A protein surface that mixes exposed rings with charges of both signs poses a double problem: a binder has to cover the nonpolar parts while giving nearby charged groups a partner or access to water. The target here was such a surface on YesN, a two-component response regulator from Lachnospiraceae.

Target sequence: MHEEDSQYTPVVRQIMAEVQQNYKEDMNLKTLAYKYHMNASYLGQIFQKEVGCSFAQYLSNTKNGIAKELILNTNMKINDIAKQVGYPDTSYFYRKFKQCYGLSPASLRDMKKY

Starting minibinder, 82 residues: SFEAVDEKELERILEKARKLARKFRESVKDIKPGSKEFERAEEDYEDDFFDEFDEPLDFMSNSQIRRVLSILKNVIAEAKKR

All structures and shifts in binding described here were predicted by a computer model, and none was observed experimentally.

The starting binder met the target with helices 2 and 3. Its F50, L57, I65 and L69 gathered around the target's Y92, while salt bridges reached the target's D89, R95 and K96. Each mutant was made from the best design so far, called the template, and compared with it. Changes always refer to binder residues.

## Mutant 1: L20M, D30N, E46F, L69V

L69 in helix 3 had rested against the target's D89 and Y92. L20 in helix 1, D30 in a loop and E46 in helix 2 had no lasting target contacts.

The mutant came out ahead in the prediction and became the template. F46 now lay against target S91, as did binder K73. V69 touched only target D89, and binder D54 stopped packing against target R95. The added aromatic contact may have helped, although no change was tested alone.

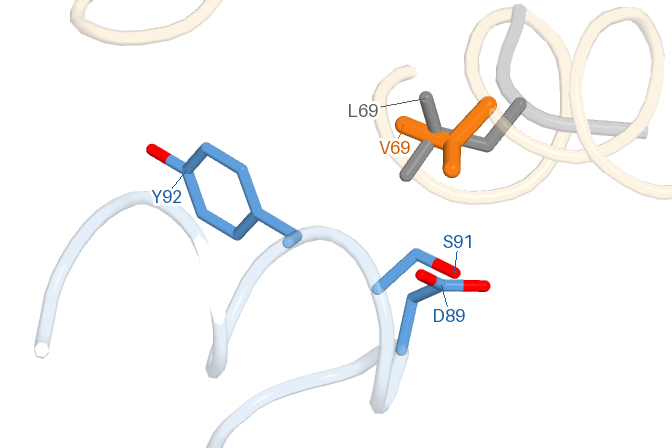
L69V beside target D89, S91 and Y92, with the old side chain gray, the new one orange and target residues blue. Only one of the repeated predictions is pictured each time, with dashes for its possible hydrogen bonds; the text goes by what most predictions agree on, which may be fewer bonds.

## Mutant 2: S61D, L72R

The loop residue S61 had grazed target D26, and L72 in helix 3 had grazed target S91.

This pair was expected to enhance affinity, and both changes were carried forward. R72 still hardly reached target S91, while D61 put a negative charge near target D26. Binder F46 gained contact with target R95, but R66 lost a hydrogen bond to the target's P88 backbone and K73 left target S91. These mixed contacts did not readily explain the gain.

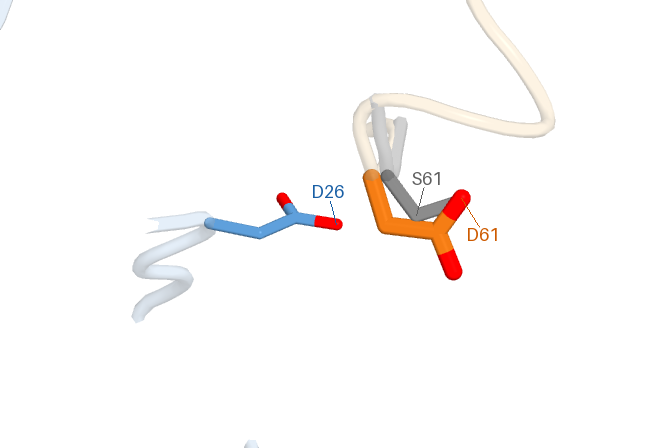
S61D beside target D26.

## Mutant 3: F50Y, D58R

In helix 2, F50 had nestled against target S91, Y92 and R95. D58 had touched target A56 and formed a salt bridge with target K96.

The prediction put this mutant far behind, so the template stayed. Y50 made hydrogen bonds to target S91 and the Y92 backbone, while binder F46 lost its S91 contact. R58 brought a positive charge near target K96. Repulsion there was a likely cost, and new hydrogen bonds need not compensate, since polar groups give up water to form them.

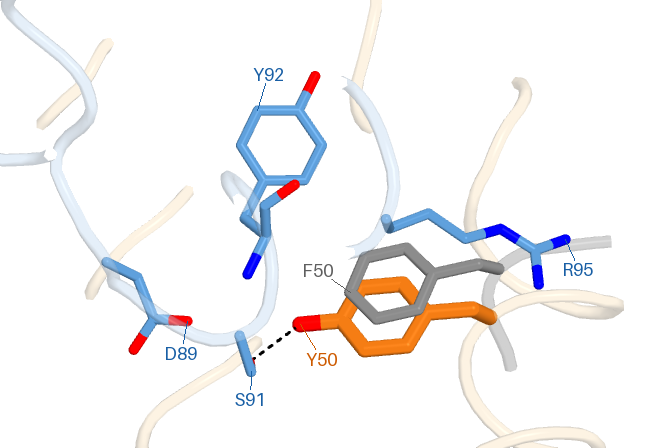
F50Y among target D89, S91, Y92 and R95.

## Mutant 4: A4F, D58H

A4, in the N-terminal loop, had only brushed target K30, whereas D58 had paired with target K96.

The changes were expected to reduce affinity greatly and were discarded. F4 found no stable partner, and binder F2 lost its contact with target K30. H58 lay against target A56 and Q57, hydrogen bonding to the Q57 backbone and to K96. A mostly neutral histidine probably replaced the charge pair poorly, though the disturbed loop may also have mattered.

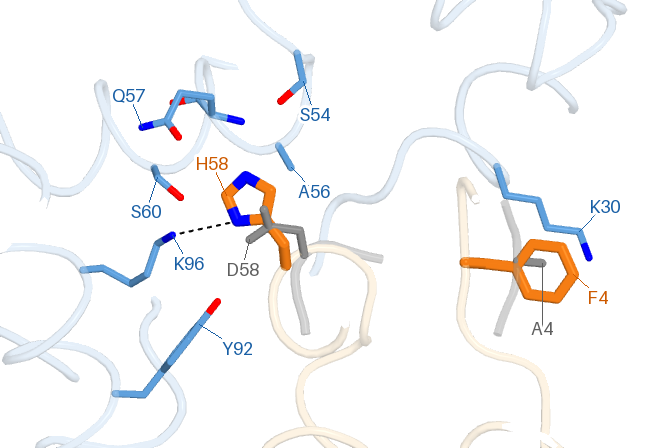
D58H and A4F, with target residues including K30, A56, Q57 and K96.

## Mutant 5: D51H, L57A, V69L, R72K

On helix 2, D51 had formed a salt bridge with target R95, and L57 had leaned on target Y92. On helix 3, V69 had touched target D89, and R72 had skimmed target S91.

This combination came out far behind in the prediction. L69 and K72 made much the same contacts as their predecessors, but H51 and A57 scarcely reached their partners. Binder F46 and F50 lost target S91, and D58 lost its salt bridge, although F59 gained contact with target L29. The damage appeared to center on helix 2.

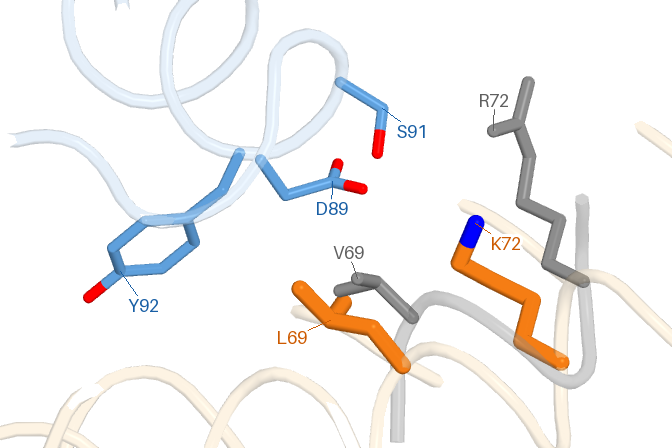
V69L and R72K near target D89, S91 and Y92.

## Mutant 6: F2P, R18E, N62G, V69L

F2 had rested on target K30, and V69 on target D89. N62, early in helix 3, had touched target D26 and P88 and made a backbone hydrogen bond to D26. R18 in helix 1 had no steady target partner.

A large reduction in affinity was expected. G62 kept the hydrogen bond but lost the packing, and binder F46 and F50 left target S91. P2 met target Y34, L69 added target Y92, and E18 stayed out of contact. Glycine may have both emptied a useful space and loosened the helix, but its share was not isolated.

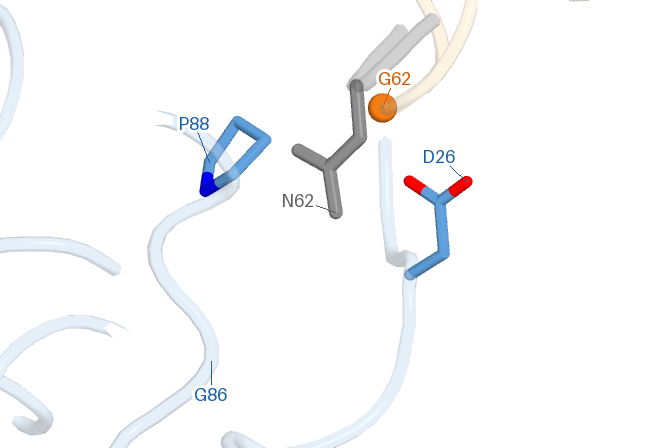
N62G near target D26, G86 and P88.

## Mutant 7: F2E, F50Q

Two aromatic residues became polar: F2, which had lain on target K30, and F50, which had covered target S91, Y92 and R95.

The mutant fell far behind in the prediction. It could not be placed reliably on the target, so no new contacts could be read. Loss of nonpolar surface, particularly at the central position 50, was a plausible cause.

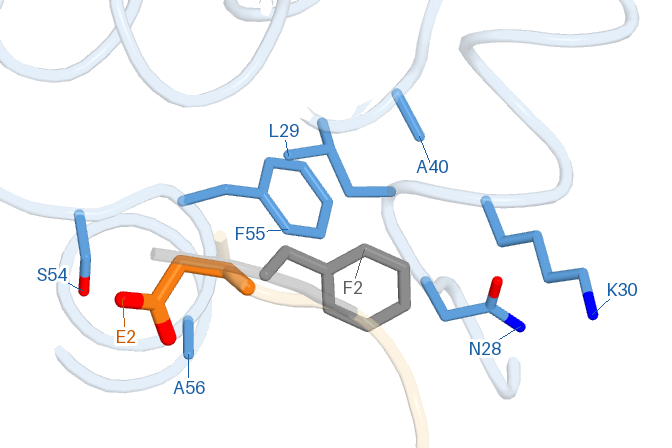
F2E, with target residues including N28, L29 and K30.

## Mutant 8: N62S, V69N

Both changes lay in helix 3, where N62 had fitted against target D26 and P88, and V69 against target D89.

Together they were expected to reduce affinity sharply, and the model gave no trustworthy binding arrangement. A shorter side chain at 62 and a polar one at 69 may have weakened the packing at both points.

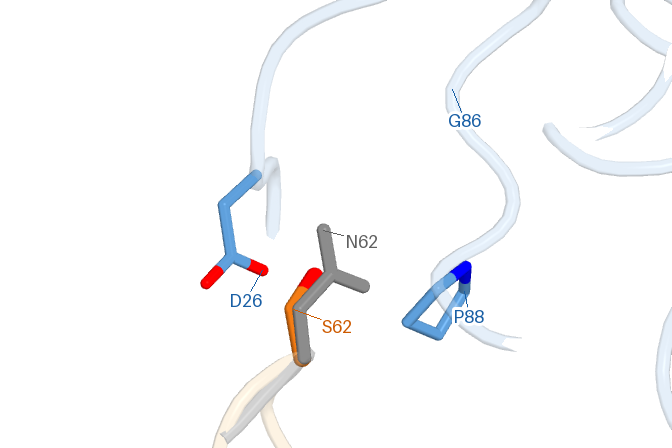
N62S near target D26, G86 and P88, with the mutant laid onto the template's pose.

## Mutant 9: D47Y, F50E, D54Y, V69Y

In helix 2, D47 had brushed target R95, F50 had covered target S91, Y92 and R95, and D54 had made a salt bridge to target R95 and a hydrogen bond to target Q99. V69 had touched target D89.

In the prediction this mutant finished far behind, with its position on the target uncertain. Removing a central ring and a salt bridge while adding bulky tyrosines offered several possible causes that could not be separated.

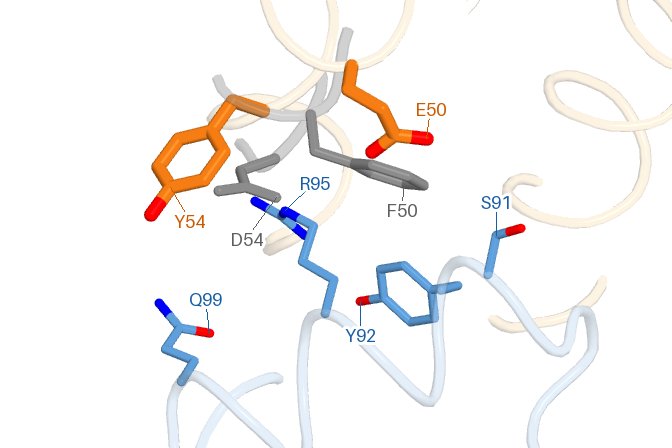
D54Y and F50E near target S91, Y92, R95 and Q99.

## Mutant 10: F50D, N62M

Aspartate replaced the ring that had met target S91, Y92 and R95. Methionine replaced the asparagine beside target D26 and P88.

The expected result was much lower affinity, and no dependable complex emerged. A carboxylate is costly to remove from water and probably could not stand in for phenylalanine, though the longer side chain at 62 may also have fitted poorly.

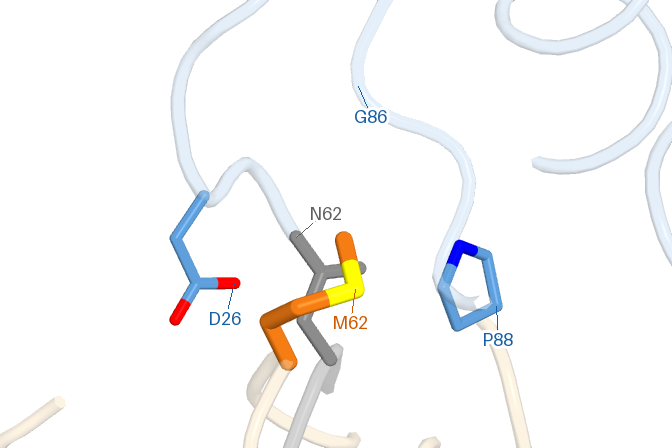
N62M near target D26, G86 and P88.

## Mutant 11: F46N, D54E

F46 had lain against target S91 and R95, and D54 had engaged target R95 and Q99.

This pair came out far behind in the prediction. E54 preserved both the salt bridge and the hydrogen bond, whereas N46 made no lasting contact and binder F2 left target K30. That pattern pointed to the missing ring at 46, without excluding a cost from the longer acid.

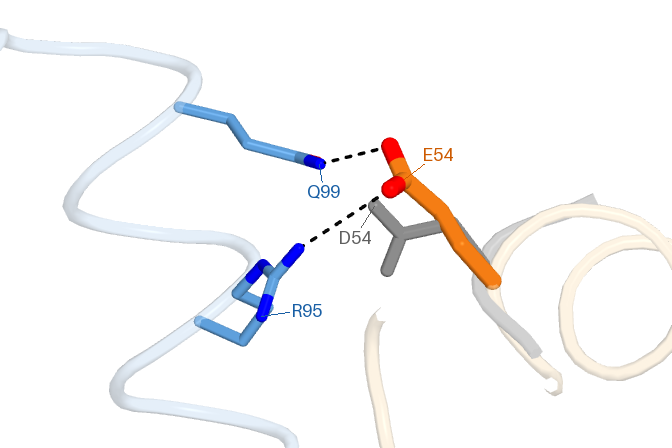
D54E beside target R95 and Q99.

## Mutant 12: A4K, R66G

A4 had lightly touched target K30, and R66 in helix 3 had rested on target P88.

These changes were expected to reduce affinity. Neither K4 nor G66 held a steady target contact. Uncovering the proline and placing flexible glycine within a helix were both reasonable explanations.

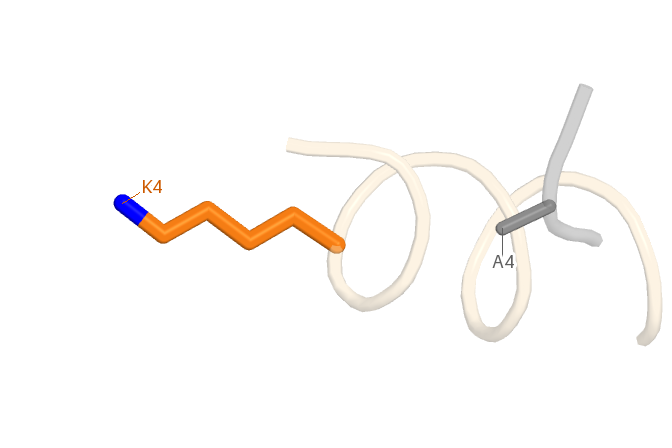
A4K, with the template laid onto the new pose and no target residue close enough to draw.

## Mutant 13: F46Y, D47N, L57G, D58E

Along helix 2, F46 had contacted target S91 and R95, D47 had grazed target R95, L57 had met target Y92, and D58 had engaged target A56 and K96.

The mutant landed far behind in the prediction. All the new residues made only glancing contacts, and E58 formed no salt bridge despite retaining the charge. The helix probably sat less snugly, with glycine at 57 one possible cause.

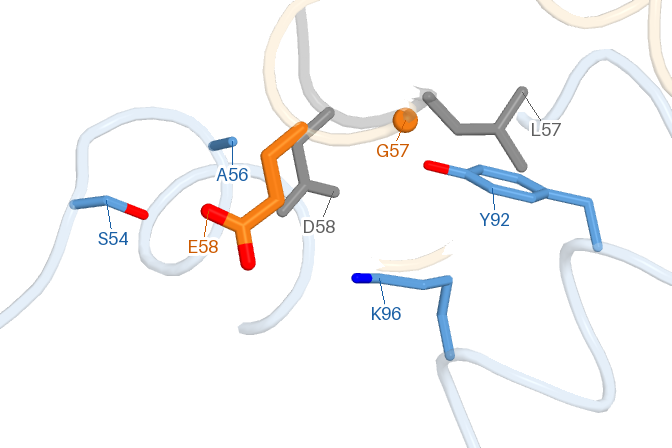
D58E and L57G near target S54, A56, Y92 and K96.

## Mutant 14: D51S, D58A

D51 and D58 had formed salt bridges with target R95 and K96, respectively.

The mutant came out behind in the prediction. S51 hardly reached target R95, A58 only skimmed target A56 and Y92, and binder F2 lost target K30. The missing charge pairs likely contributed. The setback was smaller than for other mutants altered at 58, perhaps because alanine was easier to accommodate than larger residues, but the accompanying changes differed.

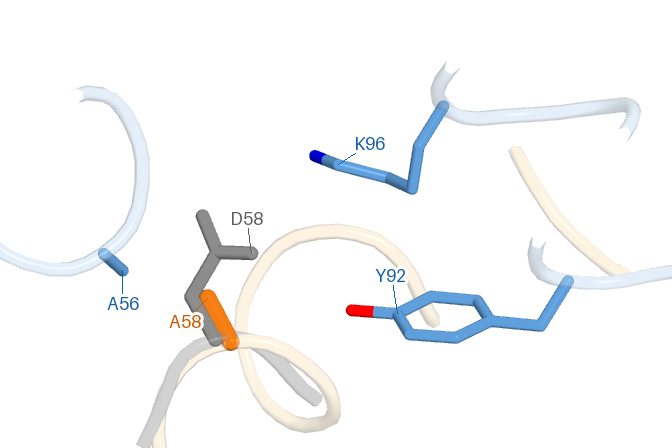
D58A near target A56, Y92 and K96.

## Mutant 15: I65H, V69E

In helix 3, I65 had sat against the target's P88 and Y92 rings, and V69 against target D89.

The pair was expected to reduce affinity severely, and the binder's placement was unresolved. Histidine may have suited the rings less well than isoleucine, and glutamate could have been repelled by target D89.

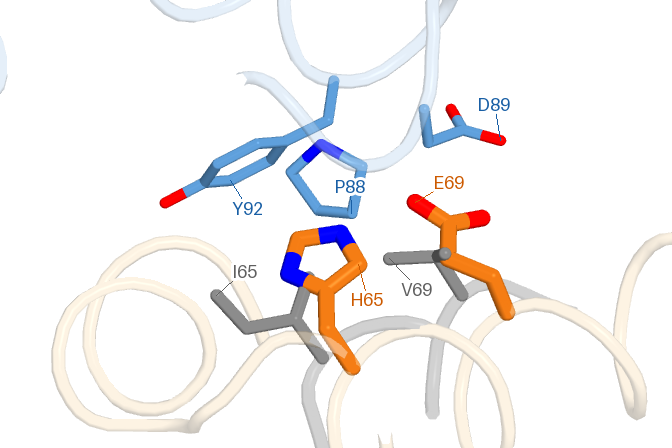
I65H and V69E near target P88, D89 and Y92.

## Mutant 16: E3I, L57F, D58R, N62D

The loop residue E3 had no stable target contact. L57 had touched target Y92, D58 had paired with target K96, and N62 had lain against target D26 and P88.

The prediction left this mutant far behind, without a reliable pose. In the template's arrangement, R58 would have faced target K96 and D62 target D26, so repulsion between like charges was a plausible cause.

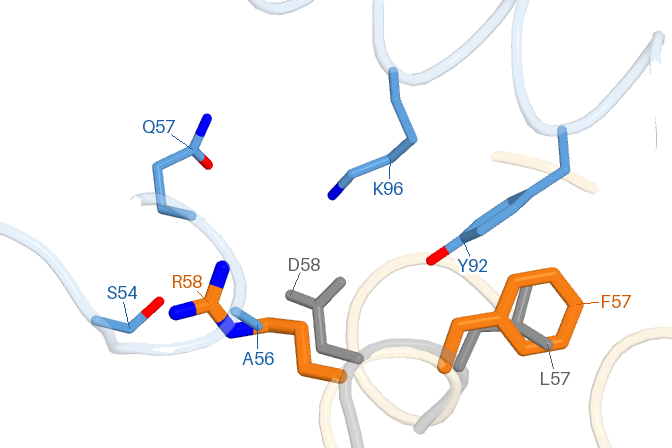
D58R and L57F near target A56, Y92 and K96, with the mutant laid onto the template's pose.

## The final design and what the target favored

Mutant 2 was the best design and came out far ahead of the start in the prediction. It carried L20M, D30N, E46F, S61D, L69V and L72R, and its interface was modelled with confidence.

Final sequence: SFEAVDEKELERILEKARKMARKFRESVKNIKPGSKEFERAEEDYFDDFFDEFDEPLDFMDNSQIRRVVSIRKNVIAEAKKR

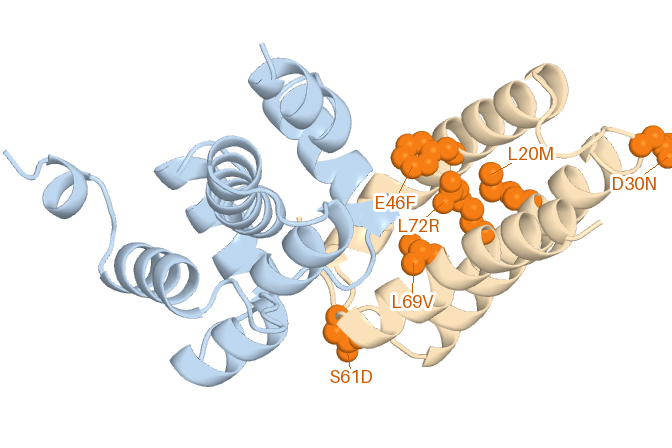
The final complex, with the target pale blue, the binder pale orange and side chains that differ from the start as orange spheres.

The predictions favored a nonpolar center: binder F46 and F50 against target S91 and R95, with F50, L57 and I65 around target Y92. Beside it they favored complementary charges, with binder D51 and D54 facing target R95 and D58 facing target K96. Binder K73 paired with target D89 but was never varied. Binder N62 and R66 covered target P88, V69 met target D89, and F2 rested on target K30.

The predictions disfavored mutants with more polar residues at binder positions 46, 50, 65 or 69, glycine in the contacting helices, or replacements for D58 or N62, including those that matched the charge of their target neighbors. Because every mutant combined changes, these preferences remained inferences about individual positions.